Student: What surface of the target, a DUF3081 domain-containing protein, does this antibody Fv cover?

Target: MKSKTYDIINQLLLEYETGVRKNDDITIHEVIGLHEEKGVIFGALEVEYNDYCYLIHFEIGNRWVFPSKNDIKEIENTLFNIIDEEIKKHFKN

Starting design: VH: QVQLVQSGAEVKKPGASVKVSCKASGYTFLLFFLHWVRQAPGQGLEWIGKIFTLNDSTHFNQKFEDRATLTVDRSTSTVYMELSSLRSEDTAVYYCAKDRKKILYYWGQGTTVTVSS VL: DIQMTQSPSSLSASVGDRVTITCRTSGNVYNNLAWYQQKPGKAPKLLIYNADDLADAVPSRFSGSGSGTDYTLTISSLQPEDFATYYCQHYLRASRTFGGGTKVEIK

Here is the predicted structure of the unmutated complex.
């Protein structure tokens, strides 16, 4: 069974992957995987940042018990902050 | 500055295979998507597929899925497109193109493949 | 797959003419649309991306417009070097589809 938060993240990632929705700095080329286990949502993405493409893995804890429409923006911001952090790990020497 | 340099012209018989190379000149990192597009004589452009050079992940136009193979030689920064079971209608110029934010921004010079008896 | 219908298939024009080429898509591509110029024996060259953004080093006489399913490439004052074939192309999702092309010929 998938949480409502999982469904929201899945839809957001689909919109970014297809190009329906865009981020100024990060291009999501492909969603490789998304699953939920014990209240944590795990994902793998092929992304482009600053002219280079990366494979990243992320984890996001589900703190939204019954997410509202207002929570969708918070979920989106949390998701992209985590994605940005994972991309930036590739810049370490 | 990325430049894409492709292998030379090929002449093949029906039923054979062809393997076209595309080298990313002046660039040592394989961190991009590379696409293949073909153009038959007097015809428009037809997308074949793409490969992510880091992990060999591919997507194909359904028309080519059974006959096209994309591979990467990371040591030479070269991508290969192989098309099997060639027919006369596969006669075309084959282009590689480097993706930038999903847009085919940089193009190779093209490789003419002629399939004839 | 999203079908791309480009019109006209060819046109004749004189230097200085305003040229308009249209691209209609079978479904919304959300401005994930590019325009390319191709001259005989050469690879395509990107002109416009994201429906209306001019690519680097492309003359300002080229412009793109449109949204949803209807997109337009305009050349405000045709120059001798602009006689070529023009293609629209969507990049919605993982696939890429080109329009049939518009050949712009000297009148």
């Amino acid at each position: 069974m998938k949480s409502k938060t999982y469904d929201i993240i899945n839809q957001l990632l689909l919109e970014y992957e297809t190009g329906v929705r865009k981020n100024d700095d990060i291009t999501i080329h492909e969603v490789i995987g998304l699953h939920e286990e014990k209240g944590v949502i795990f994902g793998a993405l092929e992304v482009e940042y600053n002219d280079y493409c990366y494979l990243i893995h992320f984890e996001i804890g589900n703190r939204w018990v019954f997410p509202s429409k207002n929570d969708i923006k918070e979920i989106e911001n949390t998701l992209f902050n985590i994605i940005d952090e994972e991309i930036k790990k590739h810049f370490k020497n | 500055q990325v430049q894409l340099v492709q292998s030379g012209a090929e002449v093949k018989k029906p039923g054979a295979s062809v393997k076209v190379s595309c080298k990313a000149s002046g660039y040592t990192f394989l961190l991009f998507f590379l696409h293949w597009v073909r153009q038959a004589p007097g015809q428009g452009l037809e997308w074949i597929g793409k490969i992510f050079t880091l992990n060999d992940s591919t997507h194909f136009n359904q028309k080519f899925e059974d006959r096209a193979t994309l591979t990467v030689d990371r040591s030479t920064s070269t991508v290969y497109m192989e098309l099997s079971s060639l027919r006369s209608e596969d006669t075309a110029v084959y282009y590689c193109a480097k993706d930038r934010k999903k847009i085919l921004y940089y193009w190779g010079q093209g490789t003419t493949v002629t399939v004839s008896s | 797959d999203i079908q791309m219908t480009q019109s006209p298939s060819s046109l004749s024009a004189s230097v200085g003419d305003r040229v308009t080429i249209t691209c209609r898509t079978s479904g919304n591509v959300y401005n994930n649309l590019a325009w390319y110029q191709q001259k005989p024996g050469k690879a395509p060259k990107l002109l416009i991306y994201n429906a209306d953004d001019l690519a680097d080093a492309v003359p300002s006489r080229f412009s793109g417009s449109g949204s949803g399913t209807d997109y337009t490439l305009t050349i405000s004052s045709l120059q001798p070097e602009d006689f070529a074939t023009y293609y629209c192309q969507h990049y919605l999702r993982a696939s890429r589809t080109f329009g049939g092309g518009t050949k712009v010929e000297i009148k």

Tutor: It covers several strands, a helix end and adjoining loops. Structures and binding outcomes here are all computed, not measured. Numbering is sequential along each chain, and residues without VH or VL belong to the target.

Student: What does VH Asp56Gly do? The aspartate has no lasting contact.

Tutor: It ties with the parent in the prediction and is dropped. Glycine makes no steady contact either, though VH Ser57 gains a hydrogen bond to Glu46.

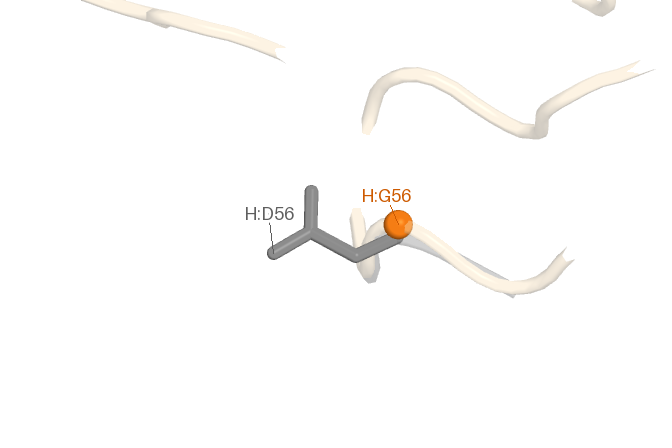
VH Asp56Gly, with no target residue near enough to draw; close-ups show old side chains gray, new ones orange and target residues blue. Only one of the repeated predictions is pictured each time, with dashes for its possible hydrogen bonds; some don't hold up in repeat predictions, and the text doesn't count them.

Student: And VH Phe32Tyr, VH Asn55Asp and VH Asp99Leu together? The old residues, in order, graze Cys53, hydrogen-bond to Glu46 and sit near the like-charged Glu48.

Tutor: They come out far behind in the prediction, with no reliable binding arrangement. VH Asp55 might repel Glu46, but no substitution is isolated.

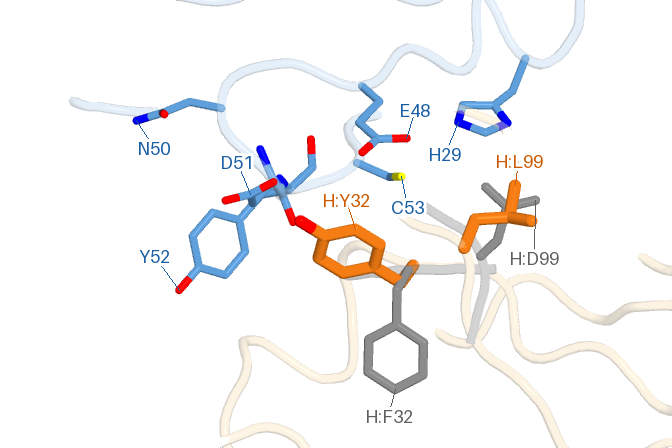
VH Phe32Tyr and VH Asp99Leu, laid onto the parent's pose, near target Glu48, Tyr52 and Cys53.

Student: What about VH Tyr27Phe, VH Lys102Ile and VL Leu92Gln? The tyrosine brushes Tyr52, and the leucine Thr18, Gly19 and Val20. The lysine hydrogen-bonds to the backbones of Tyr16, Glu17 and Ile28 and rests against Thr27 and His29.

Tutor: The variant holds level in silico, so the parent stays. Isoleucine keeps the packing without those hydrogen bonds, suggesting they are dispensable in this combination.

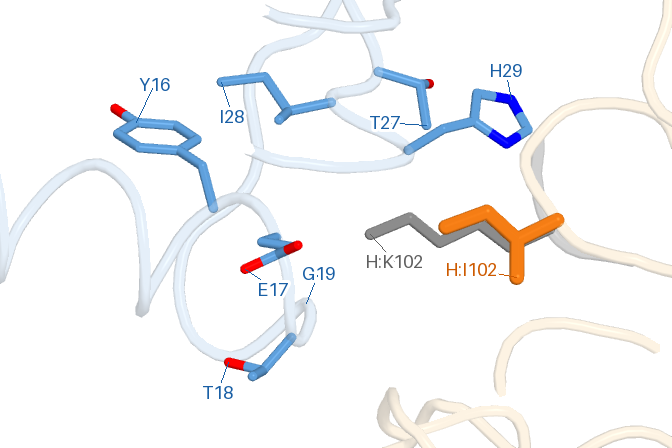
VH Lys102Ile beside target Tyr16, Glu17, Thr27, Ile28 and His29.

Student: How does VH Leu31Asn fare? The leucine lies against Tyr52 and shares a backbone hydrogen bond with Cys53.

Tutor: It outperforms the parent in silico and is carried forward. Asparagine only skims Cys53, so the contacts don't explain the gain.

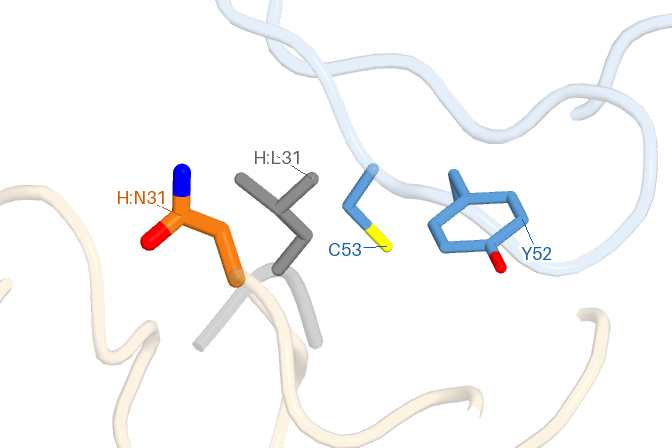
VH Leu31Asn beside target Tyr52 and Cys53.

Student: Next is VL Tyr30Glu, replacing a ring that rests on Val20.

Tutor: This comes out behind in the prediction. Glutamate hardly reaches Val20, and a charged group is probably a poor cover for that hydrophobic side chain.

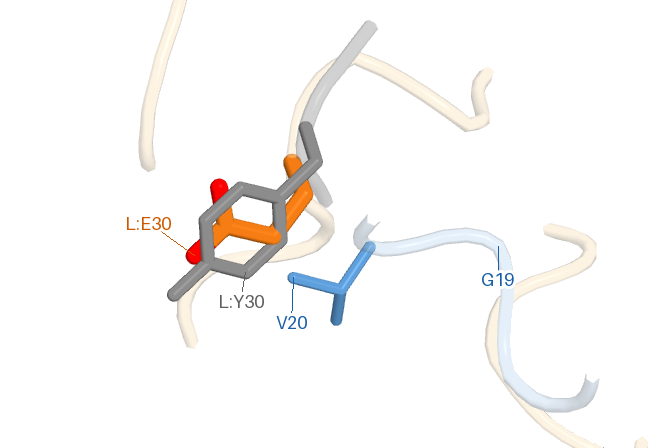
VL Tyr30Glu near target Gly19 and Val20.

Student: What of VH Asn55His with VL Asn32Thr? The first asparagine hydrogen-bonds to Glu46. The second sits against Gly19, bonding to its backbone and to Lys22.

Tutor: The pair underperforms in silico. Histidine leans on Leu55, while threonine keeps only the Gly19 packing. Losing the VL hydrogen bonds may matter, though the two effects can't be separated.

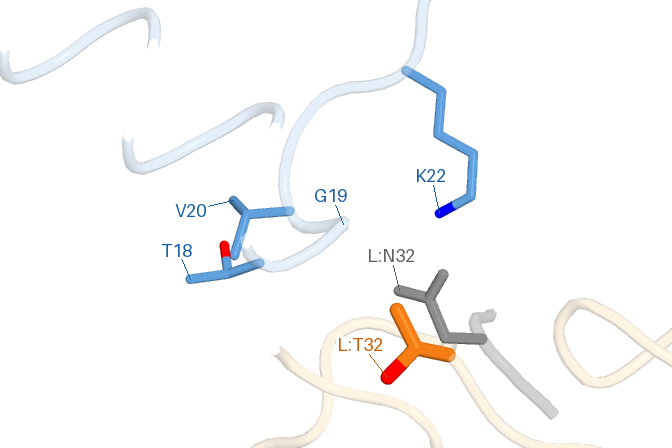
VL Asn32Thr near target Gly19 and Lys22.

Student: And VH Phe52Tyr, VH Arg100Tyr and VL Leu92Arg? Phenylalanine packs against Glu46 and Cys53, arginine forms a salt bridge with Asp51, and leucine brushes Thr18 through Val20.

Tutor: In silico they underperform badly, leaving no trustworthy pose. Lost charge pairing or crowding could be responsible.

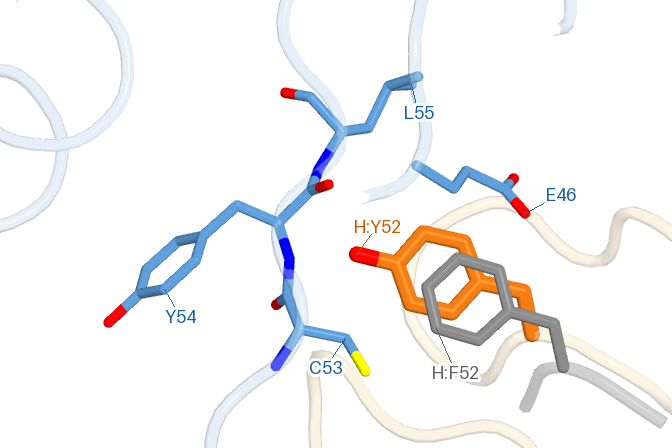
VH Phe52Tyr, laid onto the parent's pose, near target Glu46, Cys53, Tyr54 and Leu55.

Student: Suppose the step is VH Arg100Lys with VH Lys101His. The arginine pairs with Asp51, and the lysine's backbone hydrogen-bonds to Glu48.

Tutor: That comes out behind the parent in the prediction. Histidine keeps the backbone bond and adds one to Thr27, but VH Lys100 merely grazes Glu48 and Asp51. Weaker charge pairing with this acidic patch may contribute.

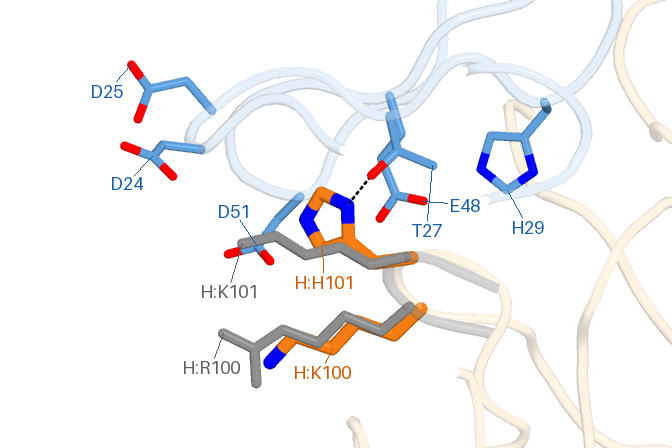
VH Arg100Lys and VH Lys101His near target Thr27, Glu48 and Asp51.

Student: How about VH Phe33Tyr, VH Leu54Pro and VL Ser95Pro? Phenylalanine contacts His29, Glu46 and Cys53, leucine skims Leu55, and serine has no steady partner.

Tutor: The prediction is about even, and the parent stays. Tyrosine gains a hydrogen bond to Glu46 while VH Asn55 loses its own, and VL Arg93 lets go of Thr18. Gains and losses may cancel.

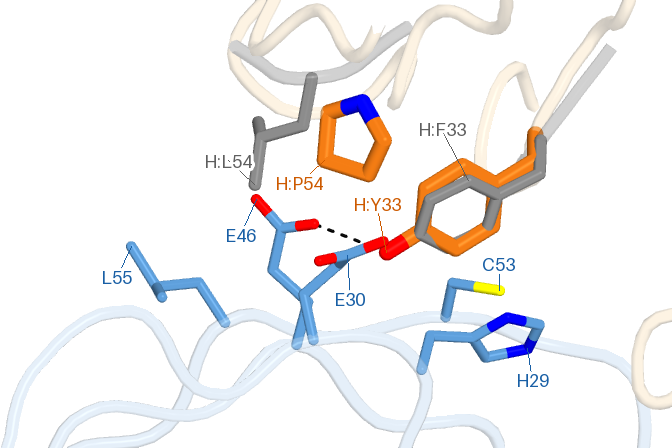
VH Phe33Tyr and VH Leu54Pro near target His29, Glu46, Cys53 and Leu55.

Student: And VH His59Tyr with VL Tyr30Met? Histidine just reaches Glu30, and tyrosine covers Val20.

Tutor: They come out far behind in the prediction. VH Tyr59 packs against Glu30 and bonds to Glu46, and methionine contacts Thr18 and Val20. However, VH Lys102 loses its bonds to Tyr16 and Ile28, and VL Asn32 switches from the Gly19 backbone to Thr18. The new contacts may come at the cost of a shifted fit.

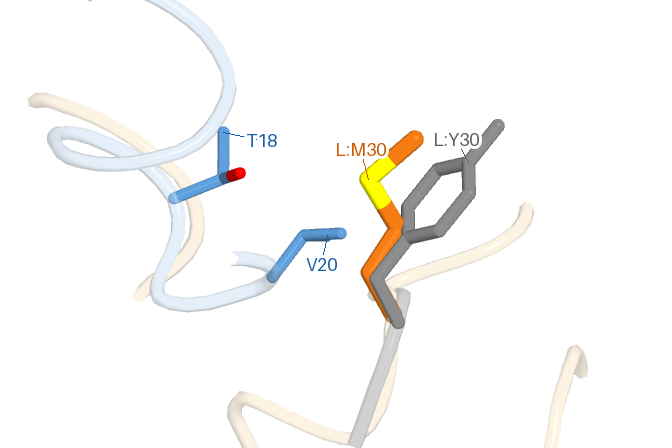
VL Tyr30Met, with the parent laid onto the new pose, near target Thr18 and Val20.

Student: What about VH Leu30Pro, VH Asn31Leu and VL Leu92Asp? VH Leu30 has no steady contact, the asparagine grazes Cys53, and VL Leu92 brushes Thr18 through Val20.

Tutor: The trio underperforms in silico. VH Leu31 regains its Tyr52 and Cys53 contacts, and VL Asn32 again loses its Gly19 bond. Reversing the earlier gain plausibly costs something, though the other substitutions may too.

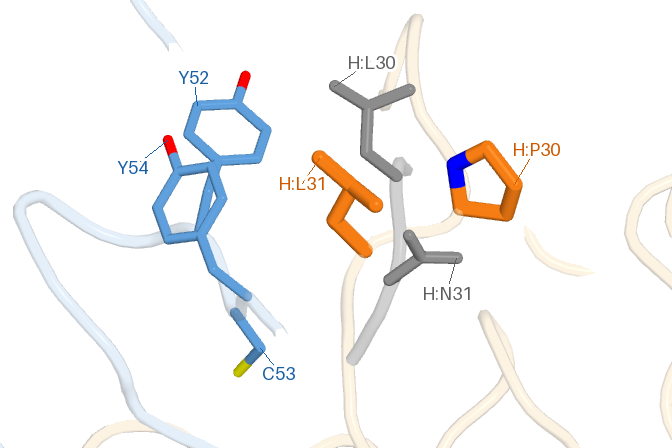
VH Asn31Leu and VH Leu30Pro near target Tyr52, Cys53 and Tyr54.

Student: Then VL Asn32Leu alone, at the residue that hydrogen-bonds to Gly19 and Lys22?

Tutor: It underperforms severely in silico, with no dependable pose. Leucine is similar in size but its side chain cannot hydrogen-bond. Together with the threonine variant, this suggests the site needs asparagine's amide.

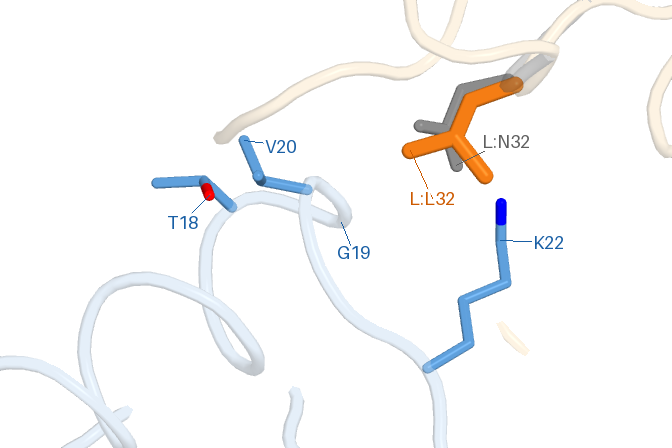
VL Asn32Leu, laid onto the parent's pose, near target Gly19 and Lys22.

Student: And VH Leu54Tyr with VH Ser57Arg? Leucine lightly touches Leu55, and serine Glu30 and Glu46.

Tutor: They roughly match the parent in silico and aren't kept. Tyrosine packs against Leu55, while arginine lies on Ile32 and forms a salt bridge with Glu46. Why these contacts bring no gain is unclear.

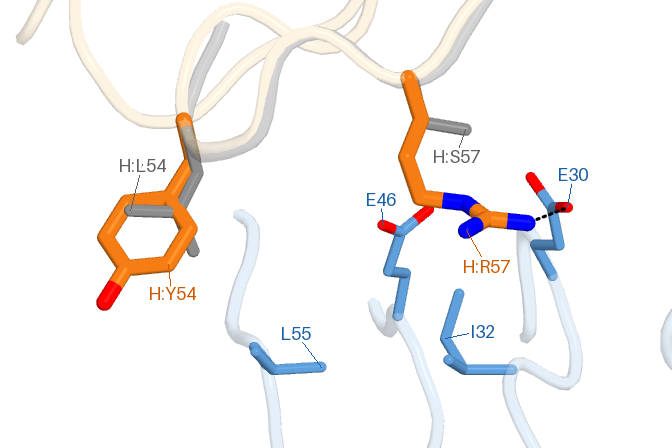
VH Ser57Arg and VH Leu54Tyr near target Glu30, Ile32, Glu46 and Leu55.

Student: What do VH Phe29Lys and VH Phe33Leu do? The first ring has no steady contact, and the second meets His29, Glu46 and Cys53.

Tutor: They come out ahead in the prediction, making the new parent. Lysine lies against Tyr52, and leucine keeps only His29. VH Thr28 now hydrogen-bonds to Tyr52 and VH Asn31 to the Cys53 backbone, though VH Arg100 loses its salt bridge. The loop may settle better against this strand, but neither substitution can claim the credit alone.

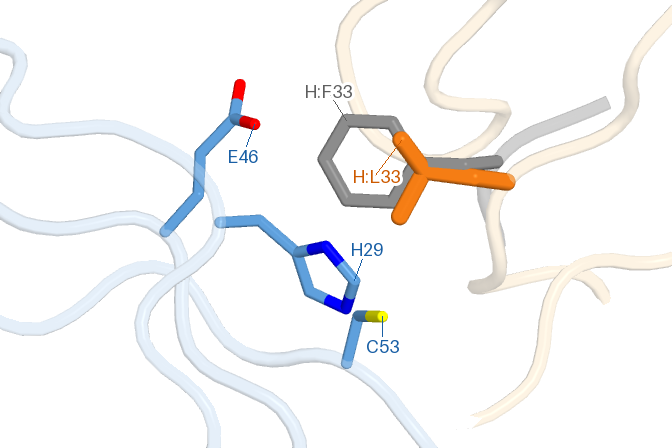
VH Phe33Leu near target His29, Glu46 and Cys53.

Student: And VH Leu30Pro, VH Leu54Pro and VH Asn55Ile? VH Leu30 still has no steady partner, VH Leu54 now packs against Tyr54 and Leu55, and the asparagine bonds to Glu46 and touches Leu55.

Tutor: The combination outperforms the parent in silico and is kept. VH Pro54 rests on Cys53, and isoleucine on Glu46 and Leu55. VH Ser57 takes over hydrogen bonding to Glu46, and VH Tyr27 bonds to the Asp51 backbone. Nonpolar cover probably suits this patch while a neighbor satisfies the glutamate, though individual contributions are unknown.

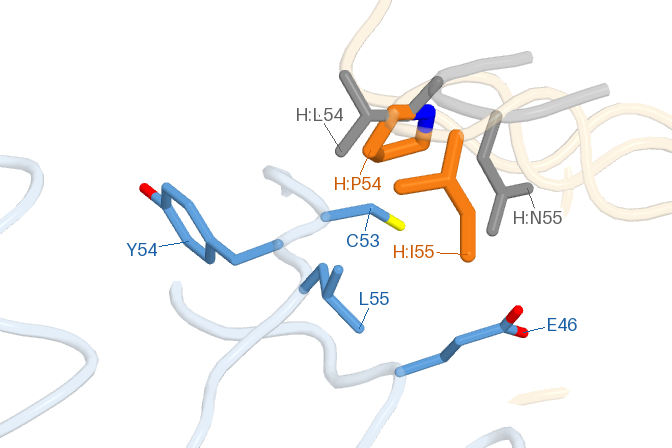
VH Leu54Pro and VH Asn55Ile near target Glu46, Cys53, Tyr54 and Leu55.

Student: Which design is best overall?

Tutor: That one, which comes out far ahead of the start in the prediction. It carries VH Phe29Lys, Leu30Pro, Leu31Asn, Phe33Leu, Leu54Pro and Asn55Ile.

Final design: VH: QVQLVQSGAEVKKPGASVKVSCKASGYTKPNFLLHWVRQAPGQGLEWIGKIFTPIDSTHFNQKFEDRATLTVDRSTSTVYMELSSLRSEDTAVYYCAKDRKKILYYWGQGTTVTVSS VL: DIQMTQSPSSLSASVGDRVTITCRTSGNVYNNLAWYQQKPGKAPKLLIYNADDLADAVPSRFSGSGSGTDYTLTISSLQPEDFATYYCQHYLRASRTFGGGTKVEIK

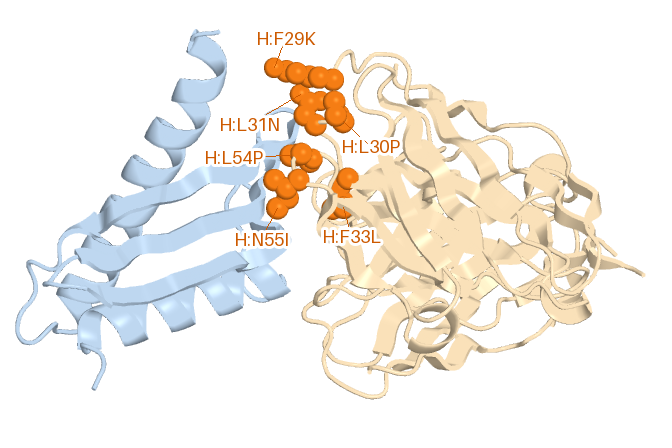
The final complex, target pale blue and binder pale orange, with side chains that differ from the start as orange spheres.

Student: So what does this target want from a binder?

Tutor: On the loop side, the predictions favor the amide of VL Asn32 for Gly19 and Lys22, and the ring of VL Tyr30 over Val20. Along the strands they favor asparagine over leucine at VH 31, beside Tyr52 and Cys53. They also favor, as a set, nonpolar VH Leu33 on His29 and VH Phe52, Pro54 and Ile55 across Glu46 and Cys53 through Leu55, with VH Ser57 bonding to Glu46.

The best model also pairs VH Arg100 with Asp51 again and keeps VH Lys102 bonded to the target's backbone, though neither contact appears indispensable. Avoid leucine at VL 32 and glutamate at VL 30, be wary of replacing VH Arg100, and don't assume that extra contacts mean stronger predicted binding.